# Redesigning a Nanobody Against an RsbRD N-Terminal Domain Protein

The target is a bacterial RsbT co-antagonist protein RsbRD N-terminal domain-containing protein, and the binder is a nanobody; residues are numbered sequentially along each chain.

Target sequence: MAAKKSASAAIPPKERERFEECVAGIRSFLELWTQFYWAFRHAFLGEPVTSQSEYQFLQMKSEVARRHQFLFEQLGDLYINGGLLTDLLRMIVNLEKVSKTQKDNYHKIEKFWHMVFLNLQDTLISIQFRLDQEDKQ

Starting nanobody, the first template: EVQLVESGGGLVQTGGSLRLSCTASGSISRFFYIGWYRQVPGTQYELVAGIFSNGLTDYEDSVKGRFTISRDNAKNTLYLQMNSLKPEDTGMYYCAGILIDSIDYSWGQGTQVTVSS

The predicted pose of the binder on its target:
């Protein structure tokens, strides 16, 4: 079954500023995502989890969840594979549990983090393309 | 706790086909990611193909176009259709995945695939 390409729909004029906000939001979200990944990676590879590192991780997780929800509400189906981020957040409960998992699974789990990063980049590119096409009208 | 049991392996000639099945003891829809890995003894596990909770599929380059992963949530079964088999595809094939609420992989016991020239 051929999927309908979402790029065929023009962004309503009153929605342009909202989509511009999402583009800016995704750029900063990619930076937060990278910091979030490194916190996970340190614990996963055996660095000690302290009360401070756990607190910082959970604060980042909460901010990631908030930004994810905002994008889902604003973009709906334009948020490419957004549901995978929801599932990844449920999988990663806290650093203490991460520190106790099997280390030989690291590379398999690492690709999920990279997949979410790429999905955010693809969403950014798709929305920017839509905005650029409207400028040509 | 979900258990995974593979079946469908065997001996086949080059160019032949096999269909592997992996039955889950619980709901297969609870997996964030579930797929097939293969190993020749003394080597690392290689991803062959996998499927995410949203249905997105993922294939190793060497099997693209020859292998197809699919799942049937009603039967709690994951499939790997293997066509145009080559001797390089020989190995022990494992069904494995990560549940939505866990970071640990669940692994099956494996099924042997042997492709003769």
């Amino acid at each position: 079954m051929a999927a309908k390409k979402s790029a065929s729909a023009a962004i309503p004029p009153k929605e342009r500023e909202r989509f511009e906000e999402c583009v800016a939001g995704i750029r900063s979200f990619l930076e937060l995502w990278t910091q979030f990944y490194w916190a996970f990676r340190h614990a996963f590879l055996g660095e000690p989890v302290t009360s401070q590192s756990e607190y910082q991780f959970l604060q980042m997780k909460s901010e990631v969840a908030r930004r994810h929800q905002f994008l889902f509400e604003q973009l709906g189906d334009l948020y490419i594979n957004g549901g995978l981020l929801t599932d990844l957040l449920r999988m990663i409960v806290n650093l203490e549990k991460v520190s106790k998992t099997q280390k030989d699974n690291y590379h398999k789990i690492e690709k999920f983090w990279h997949m979410v990063f790429l999905n955010l980049q693809d969403t950014l590119i798709s929305i920017q393309f839509r905005l650029d096409q409207e400028d040509k009208q | 706790e979900v258990q995974l049991v593979e079946s469908g392996g065997g001996l086949v000639q080059t160019g032949g086909s096999l269909r592997l099945s992996c039955t889950a003891s619980g709901s297969i829809s609870r997996f964030f990611y579930i797929g097939w890995y293969r190993q020749v003894p003394g080597t690392q596990y290689e991803l062959v193909a996998g499927i995410f909770s949203n249905g997105l599929t993922d294939y190793e380059d060497s099997v693209k176009g020859r292998f197809t992963i699919s799942r049937d949530n009603a039967k709690n079964t994951l499939y790997l259709q293997m066509n145009s088999l080559k001797p390089e595809d020989t190995g022990m094939y494992y069904c494995a995945g990560i549940l939505i609420d866990s970071i640990d992989y669940s692994w099956g016991q494996g099924t042997q695939v042997t492709v003769s020239s």

Every structure and every outcome described here was computed, and no experiment stands behind them.

## Trial 1: leucine in place of Ile103

The mutation put leucine in place of Ile103, in the nanobody's CDR3. In the template, Ile103 packed against Phe40, Phe44, Thr101 and Ile109 of the target.

For binding to the target, this mutation was predicted to be beneficial, and leucine was carried forward. Leu103 kept its contacts with Thr101 and Ile109, gave up the two phenylalanines, and packed instead against Met91 and Val98. The two side chains are equally greasy but differently branched, so the gain probably came from a better fit of shape.

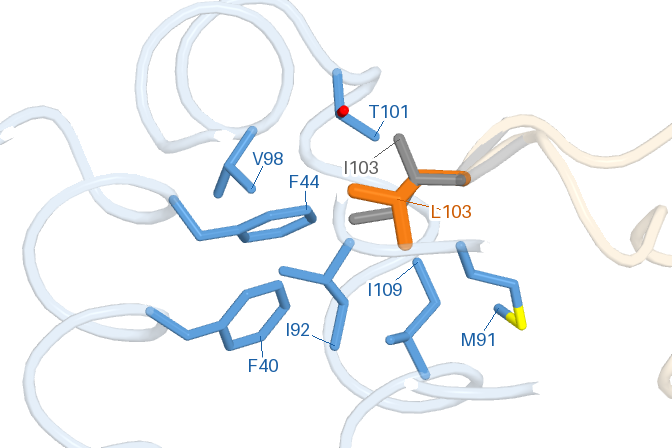
Leucine (orange) in place of Ile103 (gray), with target residues Phe40, Phe44, Met91, Ile92, Val98, Thr101 and Ile109 in blue. The close-ups each come from a single predicted structure, whose polar contacts are dashed; the discussion ignores those that don't recur across predictions.

## Trial 2: methionine in place of Ser102 and glutamine in place of Asp104

Two CDR3 mutations were made together: methionine in place of Ser102 and glutamine in place of Asp104. Ser102 made only slight contact with the target's Met91, while Asp104 lay lightly against Thr101, Gln102 and Asn105.

Probably, this pair would leave the binder holding the target far less tightly, so the template was kept. The model did not settle on a trustworthy arrangement, and no new contacts can be read from it. Glutamine lacks aspartate's negative charge, which may have mattered, but the trial cannot separate the two mutations.

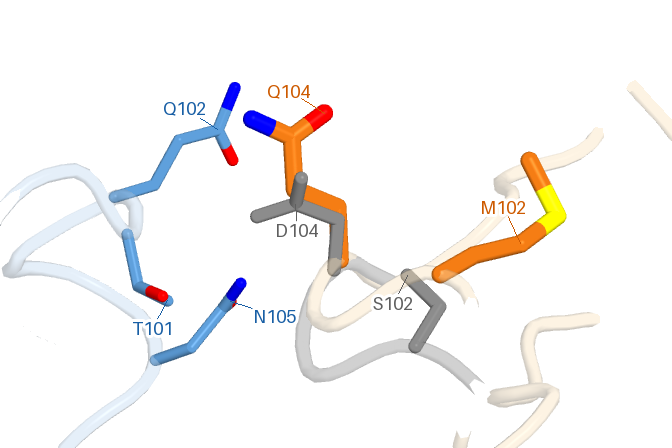
Methionine in place of Ser102 and glutamine in place of Asp104, laid onto the template's pose, with target residues Thr101, Gln102 and Asn105.

## Trial 3: glycine in place of Leu99 and lysine in place of Leu103

Both mutations fell in CDR3: glycine in place of Leu99 and lysine in place of Leu103. Leu99 only grazed the target's Met91. Leu103 packed against Met91, Val98, Thr101 and Ile109.

Engineered into the template, the two mutations were predicted to loosen binding to the target severely, and neither was kept. Again the interface was not modelled with confidence. A charged lysine is poorly suited to the largely greasy surroundings of position 103, a plausible cause, though the loss of Leu99 may have contributed.

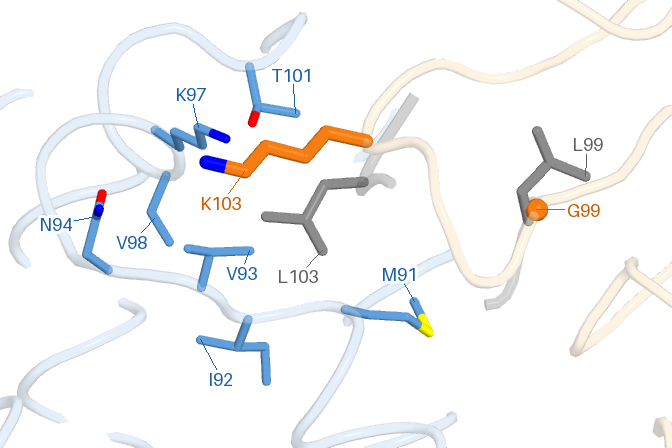
Glycine in place of Leu99 and lysine in place of Leu103, laid onto the template's pose, near target residues Met91, Ile92, Val93, Asn94, Lys97, Val98 and Thr101.

## Trial 4: proline in place of Ile98

This trial placed proline at Ile98, near the start of CDR3. Ile98 packed against Met91, Ile109 and Phe112 of the target.

The variant's affinity for the target was estimated to be higher than that of the template, and proline was carried forward. Pro98 still packed against Met91 and Phe112 but no longer against Ile109, and the binder's Ile100 lost its packing against the target's Asp87. Proline is nonpolar, as the site seems to prefer, but these contacts do not explain why it should improve on isoleucine.

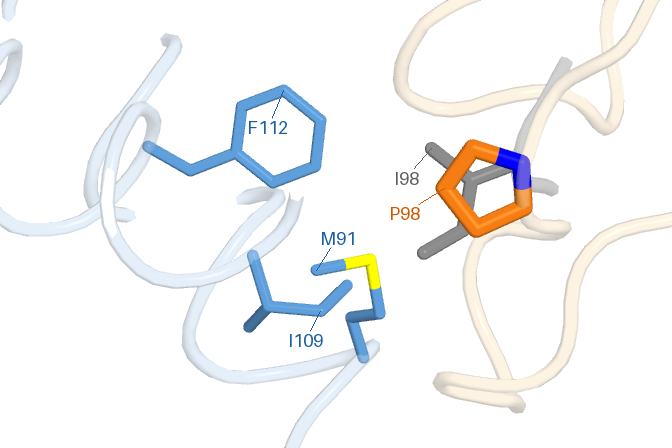
Proline in place of Ile98, with target residues Met91, Ile109 and Phe112.

## Trial 5: glutamate in place of Pro98

The same position was changed again, with glutamate in place of Pro98. In the template, Pro98 packed against the target's Met91 and Phe112.

Put simply, glutamate here was predicted to make this binder stick to the target much less tightly, and Pro98 stayed. No reliable set of contacts emerged for the variant. The likely reason is that glutamate brings a negative charge to a spot lined by a greasy methionine and phenylalanine, which offer it no partner.

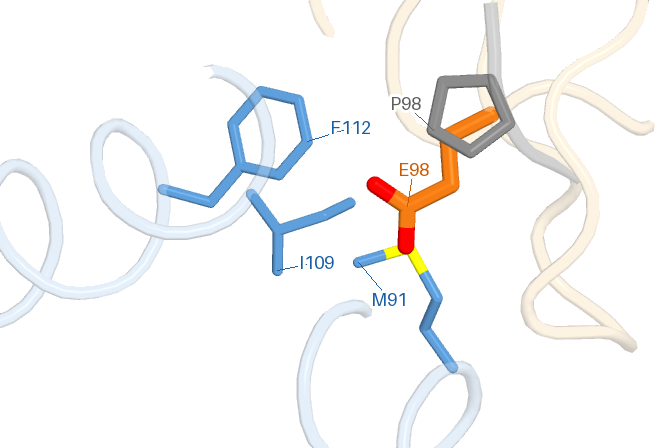
Glutamate in place of Pro98, laid onto the template's pose, with target residues Met91, Ile109 and Phe112.

## Trial 6: isoleucine in place of Leu99 and asparagine in place of Tyr105

Two CDR3 mutations came together: isoleucine in place of Leu99 and asparagine in place of Tyr105. Leu99 touched the target's Met91 only slightly, whereas Tyr105 packed against the target's Asn105 and Lys108.

Introduced into the template, the pair was predicted to produce a large loss in binding to the target, and the template did not change. The variant's contacts could not be modelled with confidence. Asparagine is smaller than tyrosine and has no aromatic ring to lay against Lys108, which may account for the loss, although the change at Leu99 cannot be ruled out.

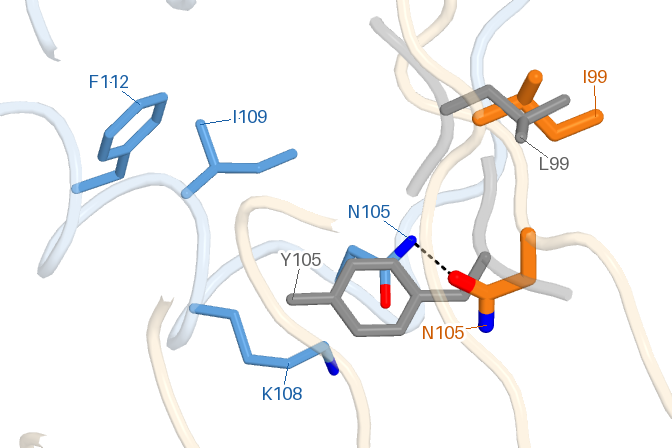
Isoleucine in place of Leu99 and asparagine in place of Tyr105, with target residues Asn105, Lys108, Ile109 and Phe112.

## Trial 7: leucine in place of Phe52 and asparagine in place of Tyr105

Asparagine in place of Tyr105 was tried again, now beside leucine in place of Phe52 in CDR2. Phe52 packed against Leu84, Phe112 and Met115 of the target; Tyr105 still packed against Asn105 and Lys108.

For binding to the target, this combination was predicted to be very harmful, and both original residues were retained. The model gave no dependable view of the new side chains. Each mutation removed an aromatic ring from the interface, a likely source of the trouble, but their shares cannot be told apart here.

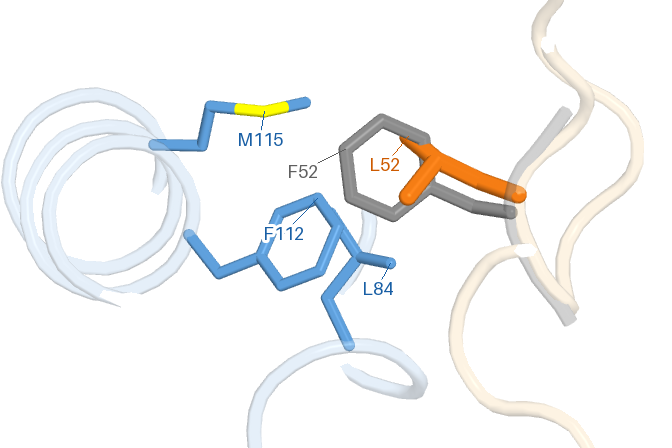
Leucine in place of Phe52, from the variant that also carries asparagine at position 105, with target residues Leu84, Phe112 and Met115.

## Trial 8: glutamine in place of Leu56 and phenylalanine in place of Tyr105

One mutation lay in CDR2, glutamine in place of Leu56, and one in CDR3, phenylalanine in place of Tyr105. Leu56 made only faint contact with the target's Asn81 and Leu84. Tyr105 packed against Asn105 and Lys108.

Probably, the two mutations would leave the binder holding the target more tightly, and both were carried forward. Gln56 packed against Asn81 and Met115 and formed a hydrogen bond to Asn119, while Phe105 kept the tyrosine's contacts. Elsewhere, Leu103 gained packing against Ile92, and the binder's Asn54 lost its hydrogen bond to Asn81. The polar glutamine's new bond is a reasonable explanation for the gain, though the pair was not separated.

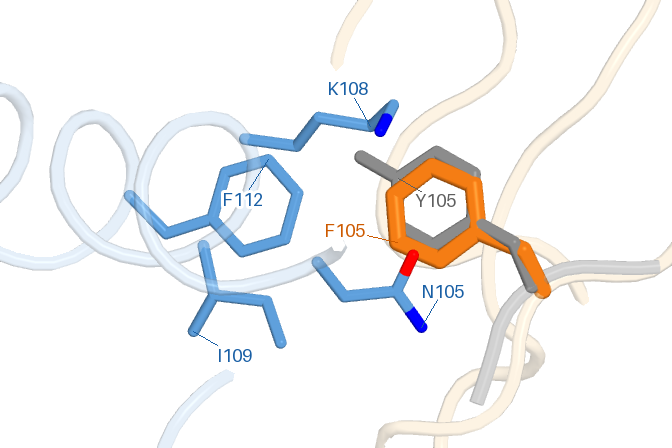
Phenylalanine in place of Tyr105, from the variant that also carries glutamine at position 56, with target residues Asn105, Lys108, Ile109 and Phe112.

## Trial 9: aspartate in place of Ser102 and tyrosine in place of Phe105

This trial combined aspartate in place of Ser102 with tyrosine in place of Phe105. Ser102 barely reached the target's Met91, and Phe105 packed against Asn105 and Lys108.

Engineered into the template, the pair was predicted to leave binding to the target about the same, and neither mutation was adopted. Asp102 touched Met91 as lightly as serine had, and Tyr105 made the same contacts as phenylalanine. Both residues at position 105 are aromatic, which fits the lack of change.

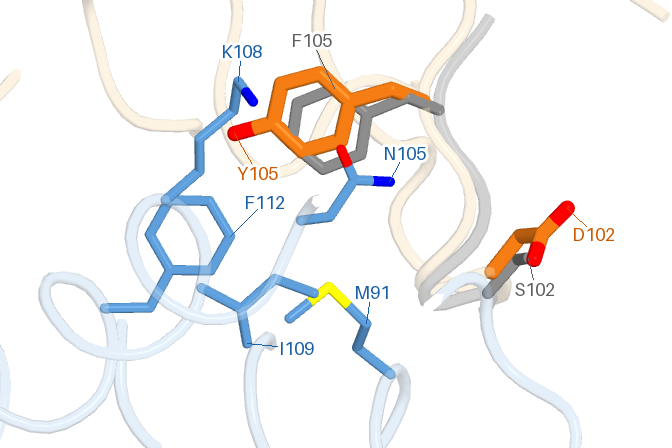
Aspartate in place of Ser102 and tyrosine in place of Phe105, with target residues Met91, Asn105, Lys108, Ile109 and Phe112.

## Trial 10: arginine in place of Asn54 and aspartate in place of Ser102

Aspartate in place of Ser102 returned, this time with arginine in place of Asn54 in CDR2. Asn54 packed against the target's Leu84; Ser102 still had only its slight contact with Met91.

The double variant's affinity for the target was estimated to be higher than that of the template, and both mutations were carried forward. Arg54 packed against Gly83 and Leu84 and formed a salt bridge with Asp87. Asp102 still barely met Met91, while Phe105 gained packing against Phe112. The pairing of opposite charges at Arg54 is the likeliest reason for the gain, but no trial tested arginine alone.

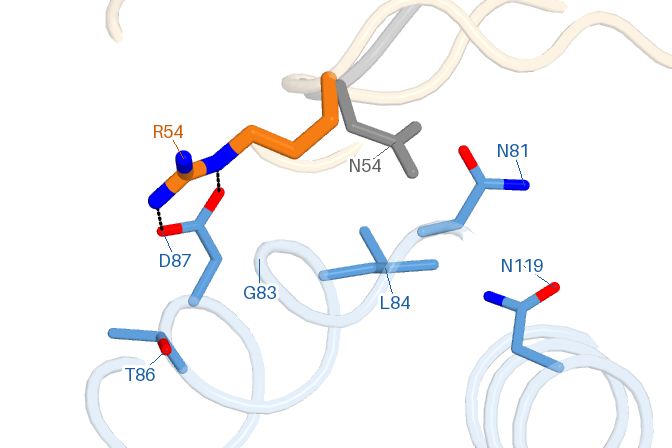
Arginine in place of Asn54, from the variant that also carries aspartate at position 102, with target residues Asn81, Gly83, Leu84, Thr86, Asp87 and Asn119.

## Trial 11: asparagine in place of Ser53

A single CDR2 mutation put asparagine in place of Ser53, which formed a hydrogen bond to the target's Asp87.

Put simply, asparagine was predicted to make this binder stick to the target less tightly, so Ser53 remained. Asn53 only brushed Asp87, without the hydrogen bond. In CDR3, Ile100 lost its backbone-to-backbone hydrogen bond with Met91 but gained packing against Arg90, and Asp104 gained packing against Gln102. Asparagine is polar too, so its greater size may be what disturbed the fit.

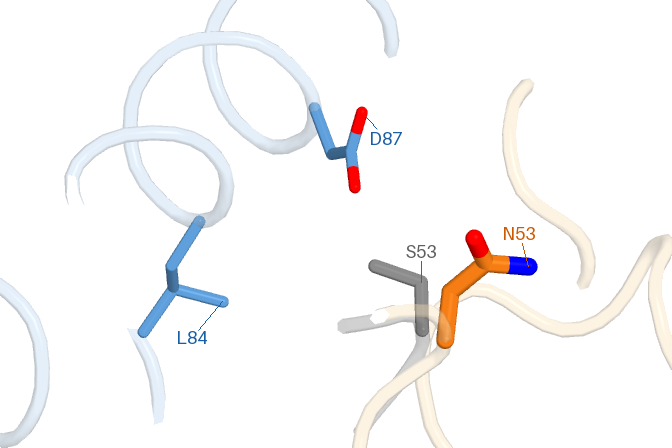
Asparagine in place of Ser53, with target residues Leu84 and Asp87.

## Trial 12: tyrosine in place of Gln56 and tyrosine in place of Leu103

Tyrosine was placed at two positions, Gln56 in CDR2 and Leu103 in CDR3. Gln56 packed against Asn81 and Met115 and was hydrogen-bonded to Asn119. Leu103 packed against Met91, Val98, Thr101 and Ile109.

Introduced into the template, the two tyrosines were predicted to produce a large loss in binding to the target, and neither was kept. Their contacts could not be modelled reliably. Tyrosine is bulkier than either residue it replaced, so crowding is possible at one site or both.

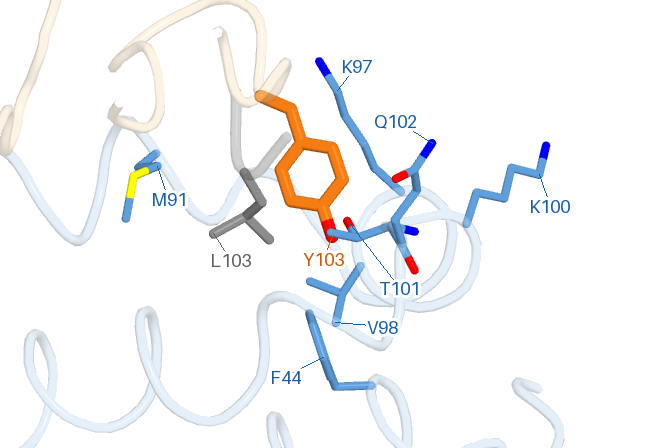
Tyrosine in place of Leu103, laid onto the template's pose, with target residues Phe44, Met91, Lys97, Val98, Lys100, Thr101 and Gln102.

## Trial 13: glutamate in place of Asp104

Glutamate replaced Asp104 in CDR3. The aspartate's side chain formed a hydrogen bond to the backbone of the target's Gln102.

For binding to the target, this mutation was predicted to be inconsequential, and the template kept its aspartate. Glu104 preserved the hydrogen bond and also packed against Thr101 and Gln102, while Phe105 gained packing against Ile109. The two acids share the same charge, which probably explains why they were nearly interchangeable.

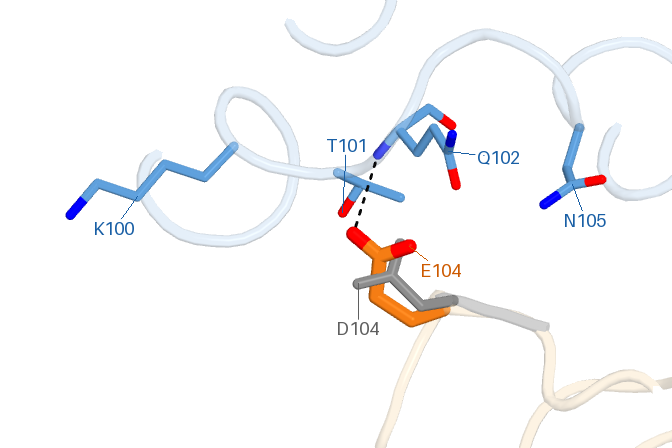
Glutamate in place of Asp104, with target residues Lys100, Thr101, Gln102 and Asn105.

## Trial 14: leucine in place of Phe52

Leucine in place of Phe52 was now tested alone. The phenylalanine packed against Leu84, Phe112 and Met115 of the target.

Probably, this mutation would leave the binder holding the target far less tightly, and Phe52 was retained. Leu52 still packed against Leu84 and Phe112 but lost Met115. The nearby Gln56 lost its packing against Asn81 and Met115 as well as its hydrogen bond to Asn119. Leucine is greasy but smaller and not aromatic, so it probably filled the site less well.

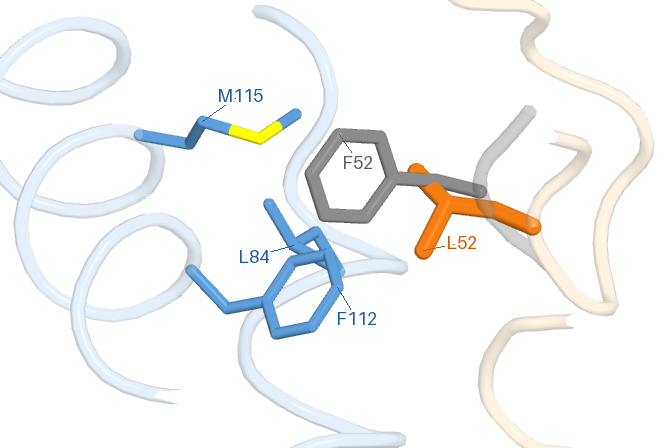
Leucine in place of Phe52, with target residues Leu84, Phe112 and Met115.

## Trial 15: leucine in place of Asp104

Position 104 was changed once more, with leucine in place of Asp104, whose side chain was hydrogen-bonded to the backbone of Gln102.

Engineered into the template, leucine was predicted to loosen binding to the target greatly, and Asp104 stayed. No confident set of contacts was obtained. Leucine can neither carry the acid's charge nor form its hydrogen bond, which is the likely reason.

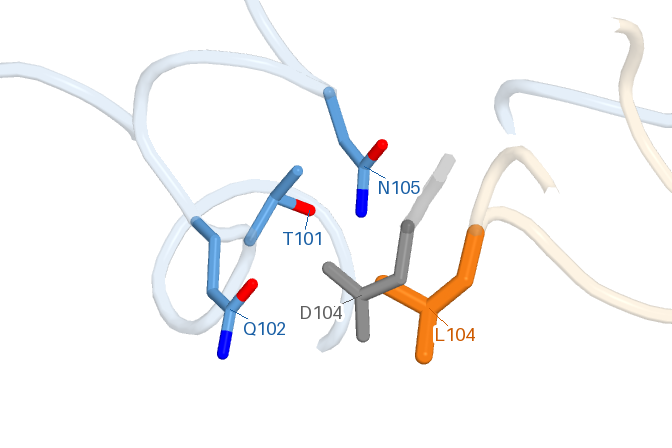
Leucine in place of Asp104, with target residues Thr101, Gln102 and Asn105.

## The best design

The best design was the template set in Trial 10. It carries Arg54, Gln56, Pro98, Asp102, Leu103 and Phe105, and it was predicted to bind far better than the starting nanobody.

Final sequence: EVQLVESGGGLVQTGGSLRLSCTASGSISRFFYIGWYRQVPGTQYELVAGIFSRGQTDYEDSVKGRFTISRDNAKNTLYLQMNSLKPEDTGMYYCAGPLIDDLDFSWGQGTQVTVSS

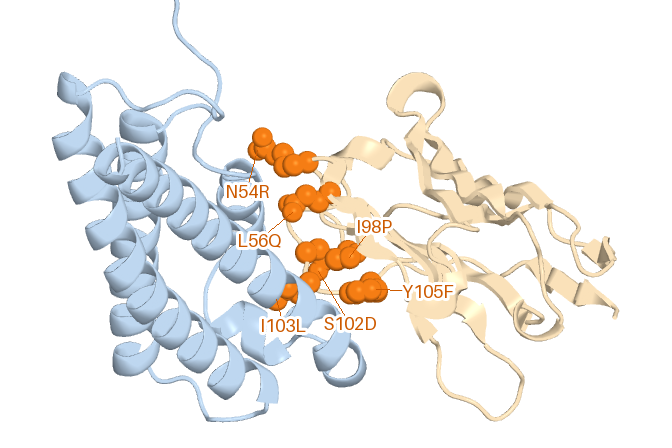
The whole final complex, with the target in pale blue, the nanobody in pale orange, and the side chains that differ from the start as orange spheres.

## What this target wants from a binder

The predictions favor a greasy CDR3 core set against a CDR2 that combines one large aromatic residue with well-matched polar ones.

In CDR2, position 52 calls for phenylalanine, packed against Leu84, Phe112 and Met115; leucine alone was costly. Position 53 favors the small serine, hydrogen-bonded to Asp87, over asparagine. Arginine at 54 can pair with the negative charge of Asp87, and glutamine at 56 can reach Asn119, though each was adopted alongside another mutation. Asp58, which forms a salt bridge with Lys111, was never varied.

In CDR3, position 98 suits a nonpolar residue, with proline favored over isoleucine and glutamate to be avoided. Position 103 prefers leucine to isoleucine; lysine and tyrosine fared badly there, but only in pairs. Position 104 needs an acid: aspartate and glutamate were about equal, and leucine failed alone. Position 105 appears to want an aromatic ring against Asn105 and Lys108, since tyrosine and phenylalanine both served, while asparagine appeared only in losing pairs. Position 102 touches the target lightly and accepted serine or aspartate.

The broad caution is to avoid placing charge in the greasy patch around Met91 and Phe112, trimming the aromatic residue at 52, or removing the acid at 104.